The target is a DUF1569 domain-containing protein from Aurantibacter. Its binding site combines a largely hydrophobic helix with flanking loops and nearby charged side chains.

Target sequence: MDKYINKIEQHLIHFNTENKAVSNRGVDWHLDHSLRVMVSVTSQLKKSNPDDYIKTFNLKRDLIFLTKQIPTGQVQAPKHVNTLTKINKEEVLSLLEKVKINNSQYLKLPKNAYFNHPFFGHLNRKQTKRFLEVHTHHHLKIIDRILTSK

Starting binder, a 69-residue helical miniprotein: SEEELAQFAEDMRHFARKNGLTLSQAIDYFFAEMIKLARSSLGPPGEREKTADSYQAAKDALREWLRRQ

Structure prediction before any mutation:
Amino acid sequence: MDKYINKIEQHLIHFNTENKAVSNRGVDWHLDHSLRVMVSVTSQLKKSNPDDYIKTFNLKRDLIFLTKQIPTGQVQAPKHVNTLTKINKEEVLSLLEKVKINNSQYLKLPKNAYFNHPFFGHLNRKQTKRFLEVHTHHHLKIIDRILTSK
Amino acid sequence: SEEELAQFAEDMRHFARKNGLTLSQAIDYFFAEMIKLARSSLGPPGEREKTADSYQAAKDALREWLRRQ
């Protein structure tokens, strides 16, 4: 997890960069989105009752977590909306600080604290960390293409 | 990782039992479907093949891990 947080922090110097040939969203959106997902998902772990965790078997999840490769049917993440929302750099910096604190305290969460993913089901503490790594890795790849593609 | 492969093997055994398949049949079926899915996606051709190759490598790693057990 530290690896991905460090990469997010390193890309802050590219905050205003965009490349519509690669993505309809700029670097700022991908950074903001990644950090918001980390904060939101960790908040769900903190609020969960570990006794309610339901272990499930999901082969697609296992493969995706092993390879960090999502078989995209041209999946643009859930395009929540078409609004022209200005991404606030100060808010992104605040989210980054929350993520750093959450990461430093992550192992203090119960092992069966869980996040309920709509596709993958209940993800316990260990599985949620892997989900966040896979999700963040996906957006960092897009940022790298934004920065390196013509 | 070894831990991810062990979990995958456990889940694959469960899938095989649920569907009346041998473990080998379950592995062949699942990975054939996932590799087909990766190749039929709409991403750039290079990215589609990278994903399919990673899934094939995962299949090979799972079979090798199982052989060592």

All structures and binding effects here are model predictions, not experimental findings.

## Design 1: positions 8 and 33

With leucine in place of Phe8 and aspartate in place of Glu33, the binder ranks higher and becomes the current lead. Phe8 touches target Leu59, Asp62, Leu63 and Leu66; leucine keeps only Asp62, but binder Leu5 gains target Leu66. The smaller side chain may let the first helix settle, though position 33, outside the interface, could contribute.

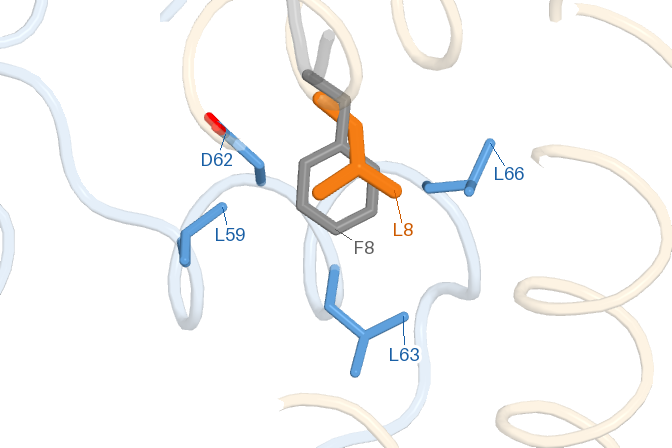
Leucine (orange) in place of Phe8 (gray), with target Leu59, Asp62, Leu63 and Leu66 (blue). In every panel, a dashed line is a polar contact in that particular model; the text goes by what most predictions agree on, which may be fewer bonds.

## Design 2: positions 8 and 10

Tyrosine in place of Leu8, with glutamine in place of Glu10, scores far below the current lead. No reliable binding arrangement emerges. Leu8 rests against target Asp62, while Glu10 only grazes target Lys55. Since phenylalanine fits at position 8, tyrosine's hydroxyl may be hard to bury.

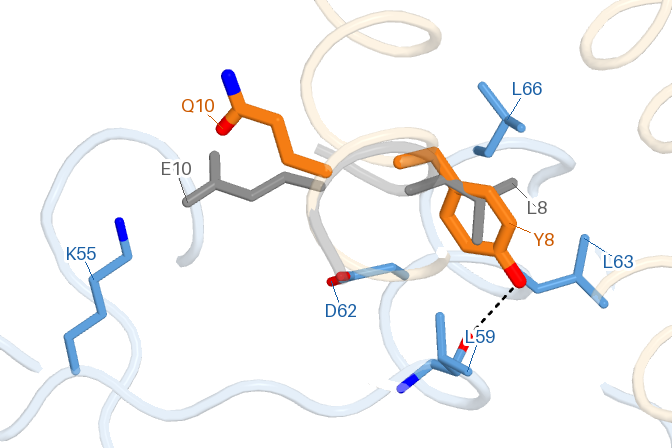
Tyr8 and Gln10 mutations, with target Lys55, Asp62 and Leu66.

## Design 3: positions 29 and 42

Alanine in place of Tyr29 and glutamate in place of Leu42 leave the ranking about level. Position 29 has no lasting target contact, and position 42 keeps its hydrogen bond to target Thr72, a backbone-to-backbone link needing no particular side chain.

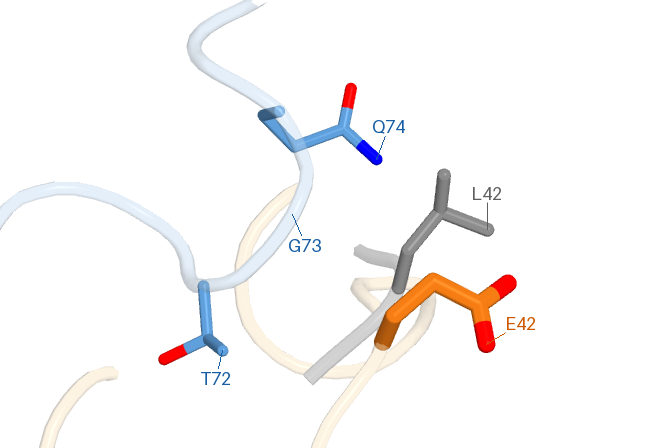
Glu42 mutation, with target Thr72, Gly73 and Gln74.

## Design 4: positions 11 and 55

Tyrosine in place of Asp11 and methionine in place of Tyr55 are computed to be strongly unfavorable. The binder's placement becomes uncertain. Asp11 touches target Phe57 and Asp62; Tyr55 covers target Leu63 and Thr67 and hydrogen-bonds to the Gln69 backbone. Losing either could be responsible.

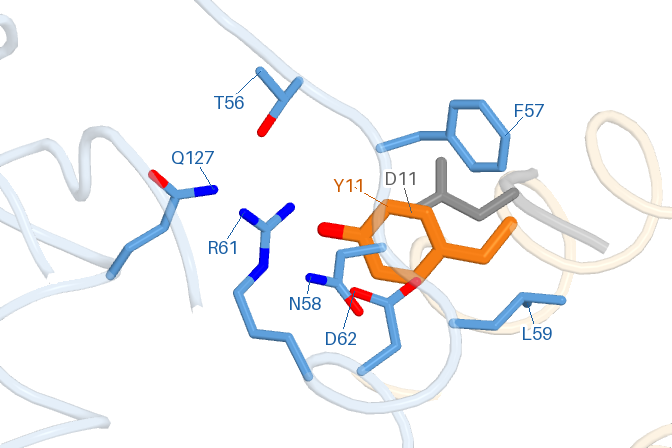
Tyr11 mutation overlaid on the earlier pose, with target Phe57, Arg61 and Asp62.

## Design 5: positions 34 and 51

The binder with tyrosine in place of Met34 and glutamate in place of Thr51 scores about even. Position 34 trades target Lys60 for Pro71, keeping Leu63. Position 51 leaves target Gln69 to hydrogen-bond with Thr72, which loses its bond to binder Leu42. Gains and losses plausibly cancel.

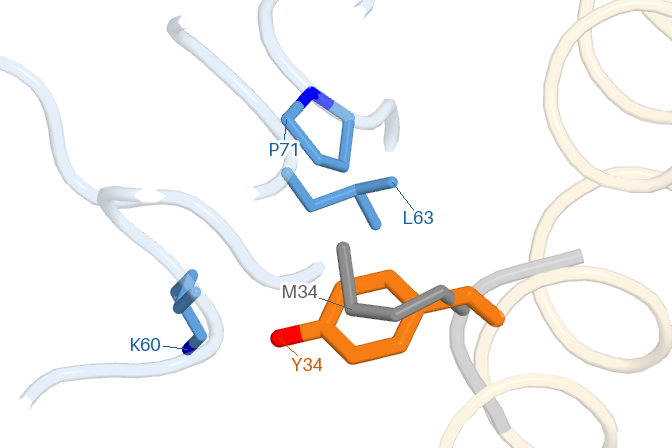
Tyr34 mutation, with target Lys60, Leu63 and Pro71.

## Design 6: positions 40 and 42

Glutamine in place of Ser40 and valine in place of Leu42 make little predicted difference. Position 40 stays clear of the target, and Val42 replaces the backbone bond to target Thr72 with packing.

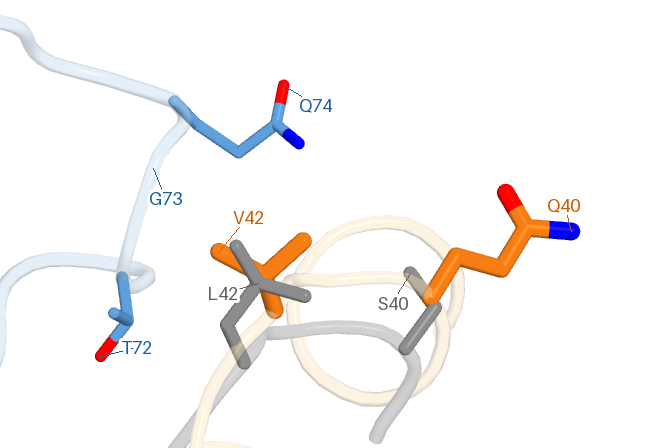
Gln40 and Val42 mutations, with target Thr72, Gly73 and Gln74.

## Design 7: positions 4 and 11

Glutamine in place of Glu4, with proline in place of Asp11, comes out far behind in the prediction. The complex cannot be modelled with confidence. Glutamine lacks the charge for Glu4's salt bridge to target Arg130, and proline probably distorts the helix facing target Phe57.

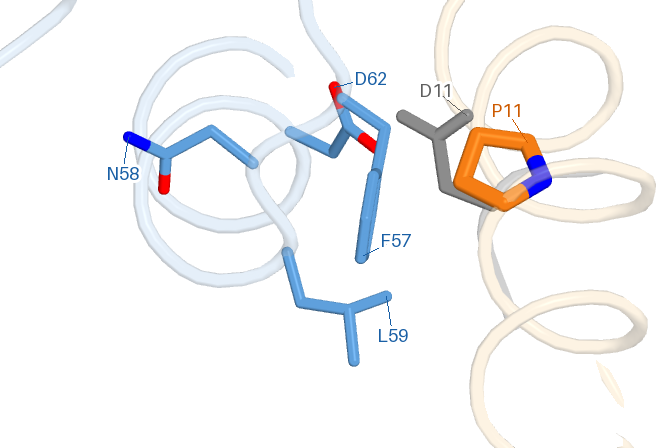
Pro11 mutation overlaid on the earlier pose, with target Phe57, Leu59 and Asp62.

## Design 8: positions 15 and 37

Isoleucine in place of Phe15 and asparagine in place of Leu37 are expected to hurt badly. No dependable pose is found. Phe15 meets target Leu59, and Leu37 meets target Gln74. Both replacements offer less hydrophobic surface and may also weaken the binder's helices.

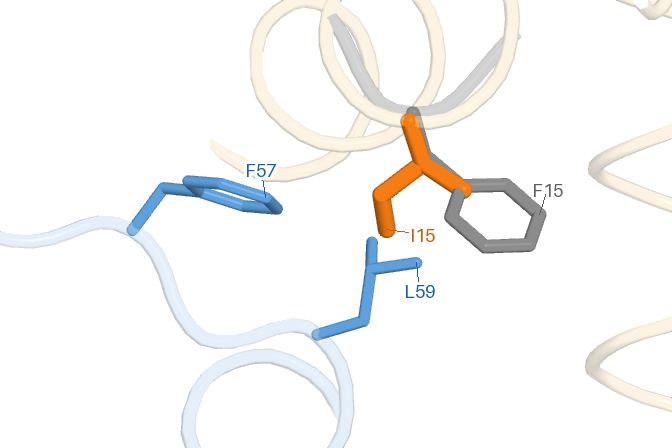
Ile15 mutation overlaid on the earlier pose, with target Phe57 and Leu59.

## Design 9: positions 11 and 42

Asparagine in place of Asp11 and tyrosine in place of Leu42 rank lower. Asn11 turns a like-charge pairing with target Asp62 into a hydrogen bond, seemingly a gain. However, Tyr42 loses the backbone bond to target Thr72, and packing against target Arg130 and Gln74 disappears, perhaps outweighing it.

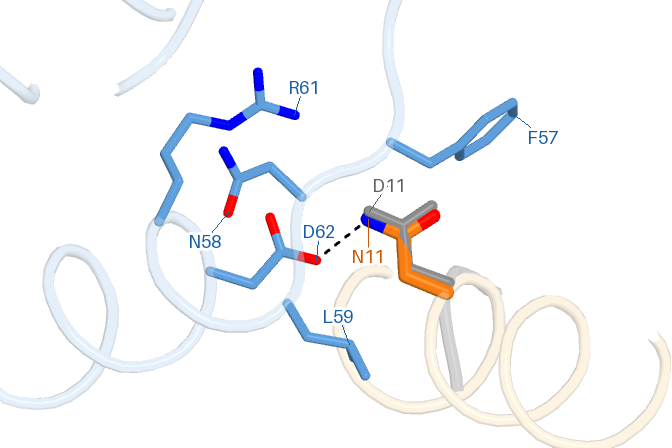
Asn11 mutation, with target Phe57, Leu59 and Asp62.

## Design 10: positions 4 and 42

Leucine in place of Glu4, with glutamate in place of Leu42, scores far above the current lead and replaces it. Position 4 gives up its salt bridge to target Arg130 and adds Phe65 to its Leu66 contact, a natural hydrophobic match. Binder Asp11 gains a salt bridge to target Arg61 and a hydrogen bond to the Asn58 backbone, while Glu42 rests against target Thr72. Glu42 changed little in design 3, so Leu4 is the likelier cause, though never tested alone.

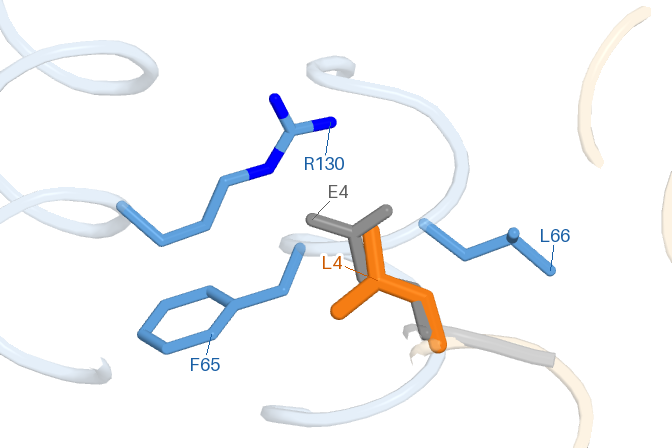
Leu4 mutation, with target Phe65, Leu66 and Arg130.

## Design 11: positions 42 and 54

With serine in place of Glu42 and alanine in place of Ser54, the ranking holds steady. Ser42 leaves target Thr72 and brushes Gly73; position 54 still only skims target Thr67 and Gln69. Both appear peripheral.

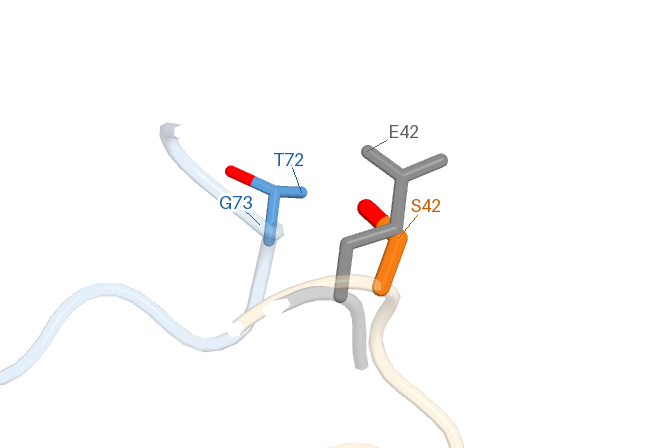
Ser42 mutation, with target Thr72 and Gly73.

## Design 12: positions 3 and 41

Arginine in place of Glu3 and phenylalanine in place of Ser41 are computed to be unfavorable. The salt bridge to target Lys126 becomes a meeting of positive charges, a plausible penalty. Phe41 keeps serine's contacts with target Pro71 and Thr72, but binder Glu47 loses target Arg145.

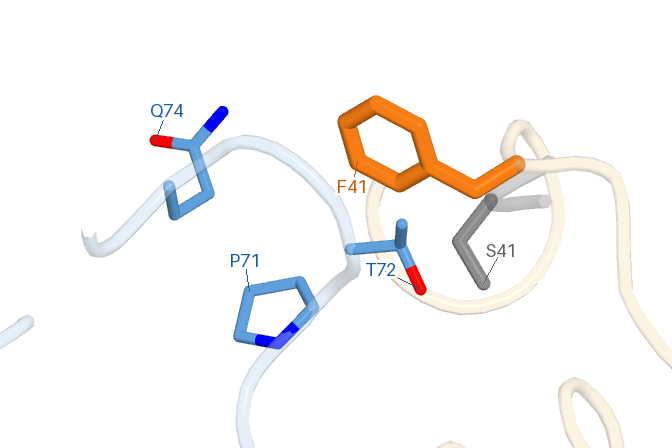
Phe41 mutation, with target Pro71, Thr72 and Gln74.

## Design 13: positions 7 and 10

Asparagine in place of Gln7 and histidine in place of Glu10 score roughly level. Position 7 still hardly reaches target Asp62. His10 retains target Phe57 but drops the salt bridge to Lys55, suggesting that this bridge contributes little.

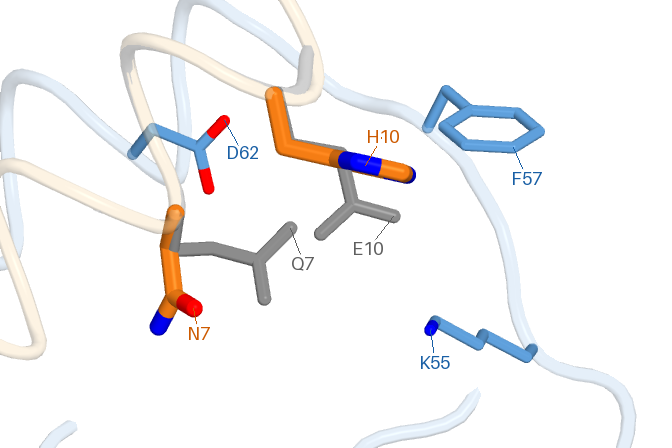
Asn7 and His10 mutations, with target Lys55, Phe57 and Asp62.

## Design 14: positions 11 and 14

Alanine in place of Asp11 and glutamine in place of His14 rank far lower. The binder docks differently: both positions leave target Phe57, and Ala11 lands on target Leu66. Alanine cannot reproduce aspartate's bonds to target Asn58 and Arg61, which may help fix the orientation.

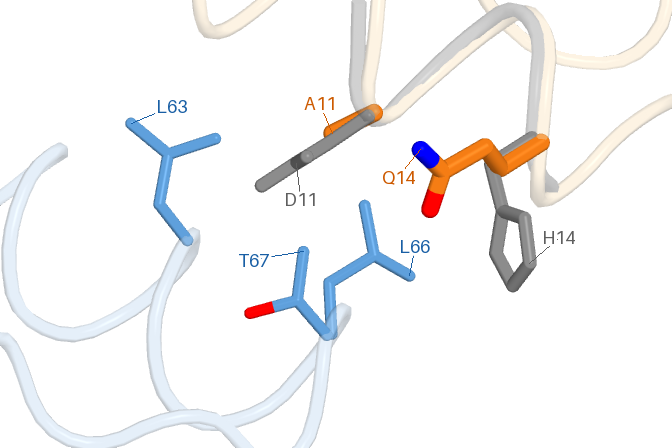
Ala11 and Gln14 mutations, with the old binder overlaid on the new pose, and target Leu63, Leu66 and Thr67.

## Design 15: positions 8 and 38

Proline in place of Leu8 and glycine in place of Ala38 are expected to hurt greatly. Pro8 still meets target Asp62, but Gly38 loses a faint contact with target Pro71, and neighboring binder residues release target Lys126, Phe65 and Asn58. Both replacements tend to destabilize helices, a likely explanation.

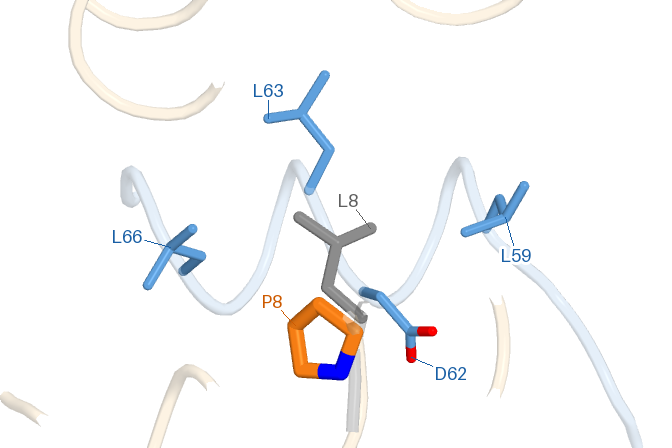
Pro8 mutation, with target Leu59, Asp62, Leu63 and Leu66.

## Design 16: positions 44 and 54

Histidine in place of Pro44 and tyrosine in place of Ser54 bring no clear predicted change. Tyr54 packs more fully against target Gln69, perhaps offsetting looser contact between position 44 and target Arg145 and the loss of binder Asp11's salt bridge.

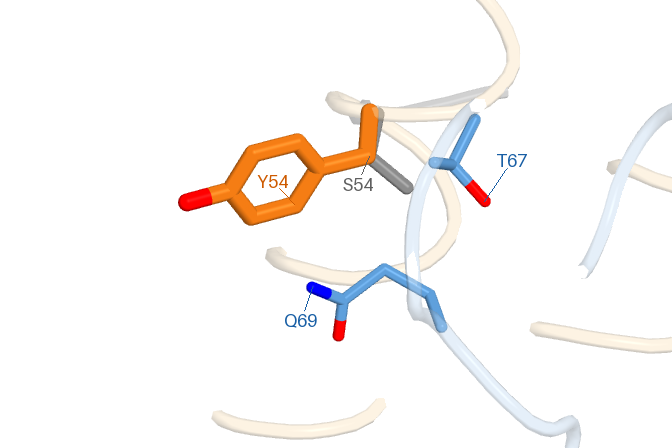
Tyr54 mutation, with target Thr67 and Gln69.

## Design 17: positions 5 and 30

Isoleucine in place of Leu5 and histidine in place of Phe30 rank alongside the current lead. Ile5 preserves hydrophobic contact with target Leu66. His30 loses target Leu63 but keeps Leu59 and Lys60, and a new hydrogen bond to the Leu59 backbone may compensate.

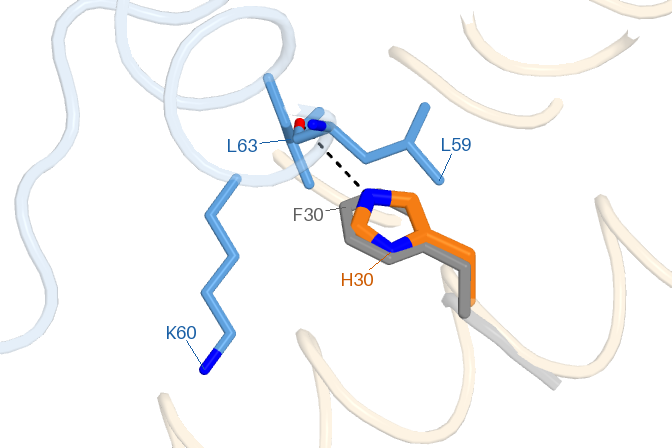
His30 mutation, with target Leu59, Lys60 and Leu63.

## Design 18: positions 11 and 42

Arginine in place of Asp11, with leucine in place of Glu42, comes out far behind in the prediction. Arg11 forms a salt bridge with target Asp62, but now faces the like charge of Arg61 and loses the Asn58 bond. Leu42 shifts from target Thr72 to Gly73. Since earlier leads carry Leu42, arginine is the stronger suspect.

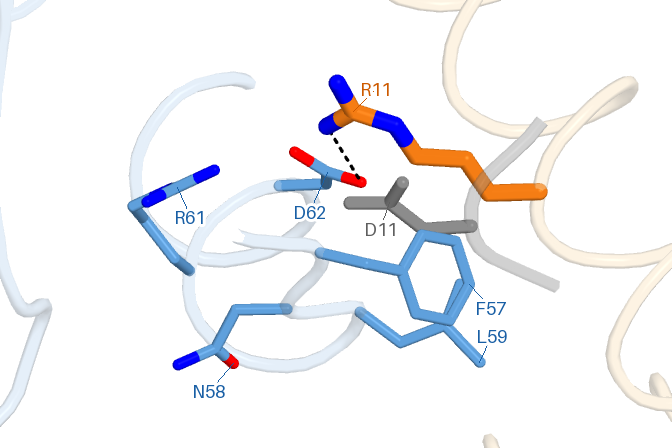
Arg11 mutation, with target Asn58, Arg61 and Asp62.

## Design 19: positions 42 and 44

Serine in place of Glu42 and tryptophan in place of Pro44 are computed to be about neutral. Ser42 restores the backbone bond to target Thr72, Trp44 keeps target Arg145, and binder Glu47 gains a salt bridge to target Lys141. The contacts do not explain why these additions bring no gain.

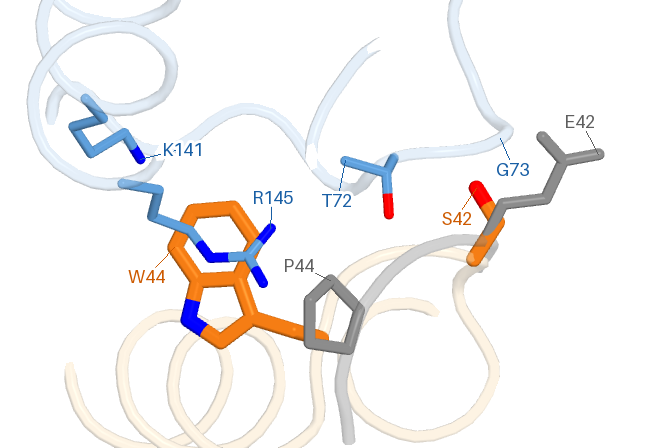
Ser42 and Trp44 mutations, with target Thr72, Lys141 and Arg145.

## What the predictions favor

Design 10 is the best overall and ranks far above the start, with a confidently predicted interface. It carries Leu4, Leu8, Asp33 and Glu42.

Final sequence: SEELLAQLAEDMRHFARKNGLTLSQAIDYFFADMIKLARSSEGPPGEREKTADSYQAAKDALREWLRRQ

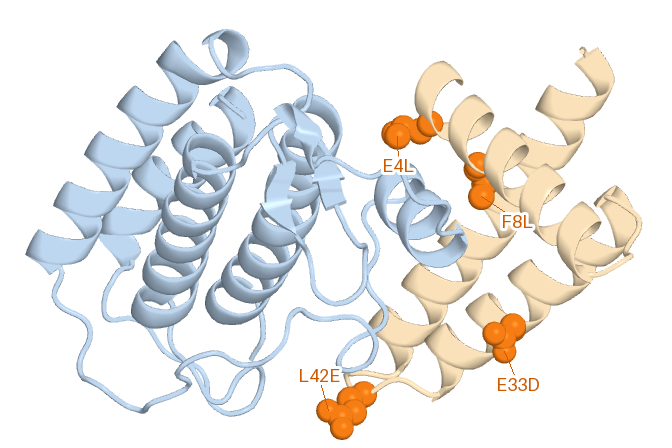
The final complex, with the target pale blue, the binder pale orange and mutated side chains as orange spheres.

The predictions favor hydrophobic cover for the target's helix: binder Leu4 and Leu5 over target Phe65 and Leu66, and binder Met12, Phe15, Phe30, Phe31, Met34 and Tyr55 around target Leu59 and Leu63. Leucine suits binder position 8.

They also favor acidic binder residues: Glu3 opposite target Lys126, and Asp11 beside target Asn58 and Arg61. Every design replacing Asp11 ranks lower, although each carries a second mutation. Binder positions 42, 44 and 54 accept varied side chains without predicted gain.

The changes to avoid, judging from these paired mutations, are proline in the binder's first helix, tyrosine at position 8, positive charge at 3 or 11, and trimming the packing side chains at 14, 15, 37 or 55.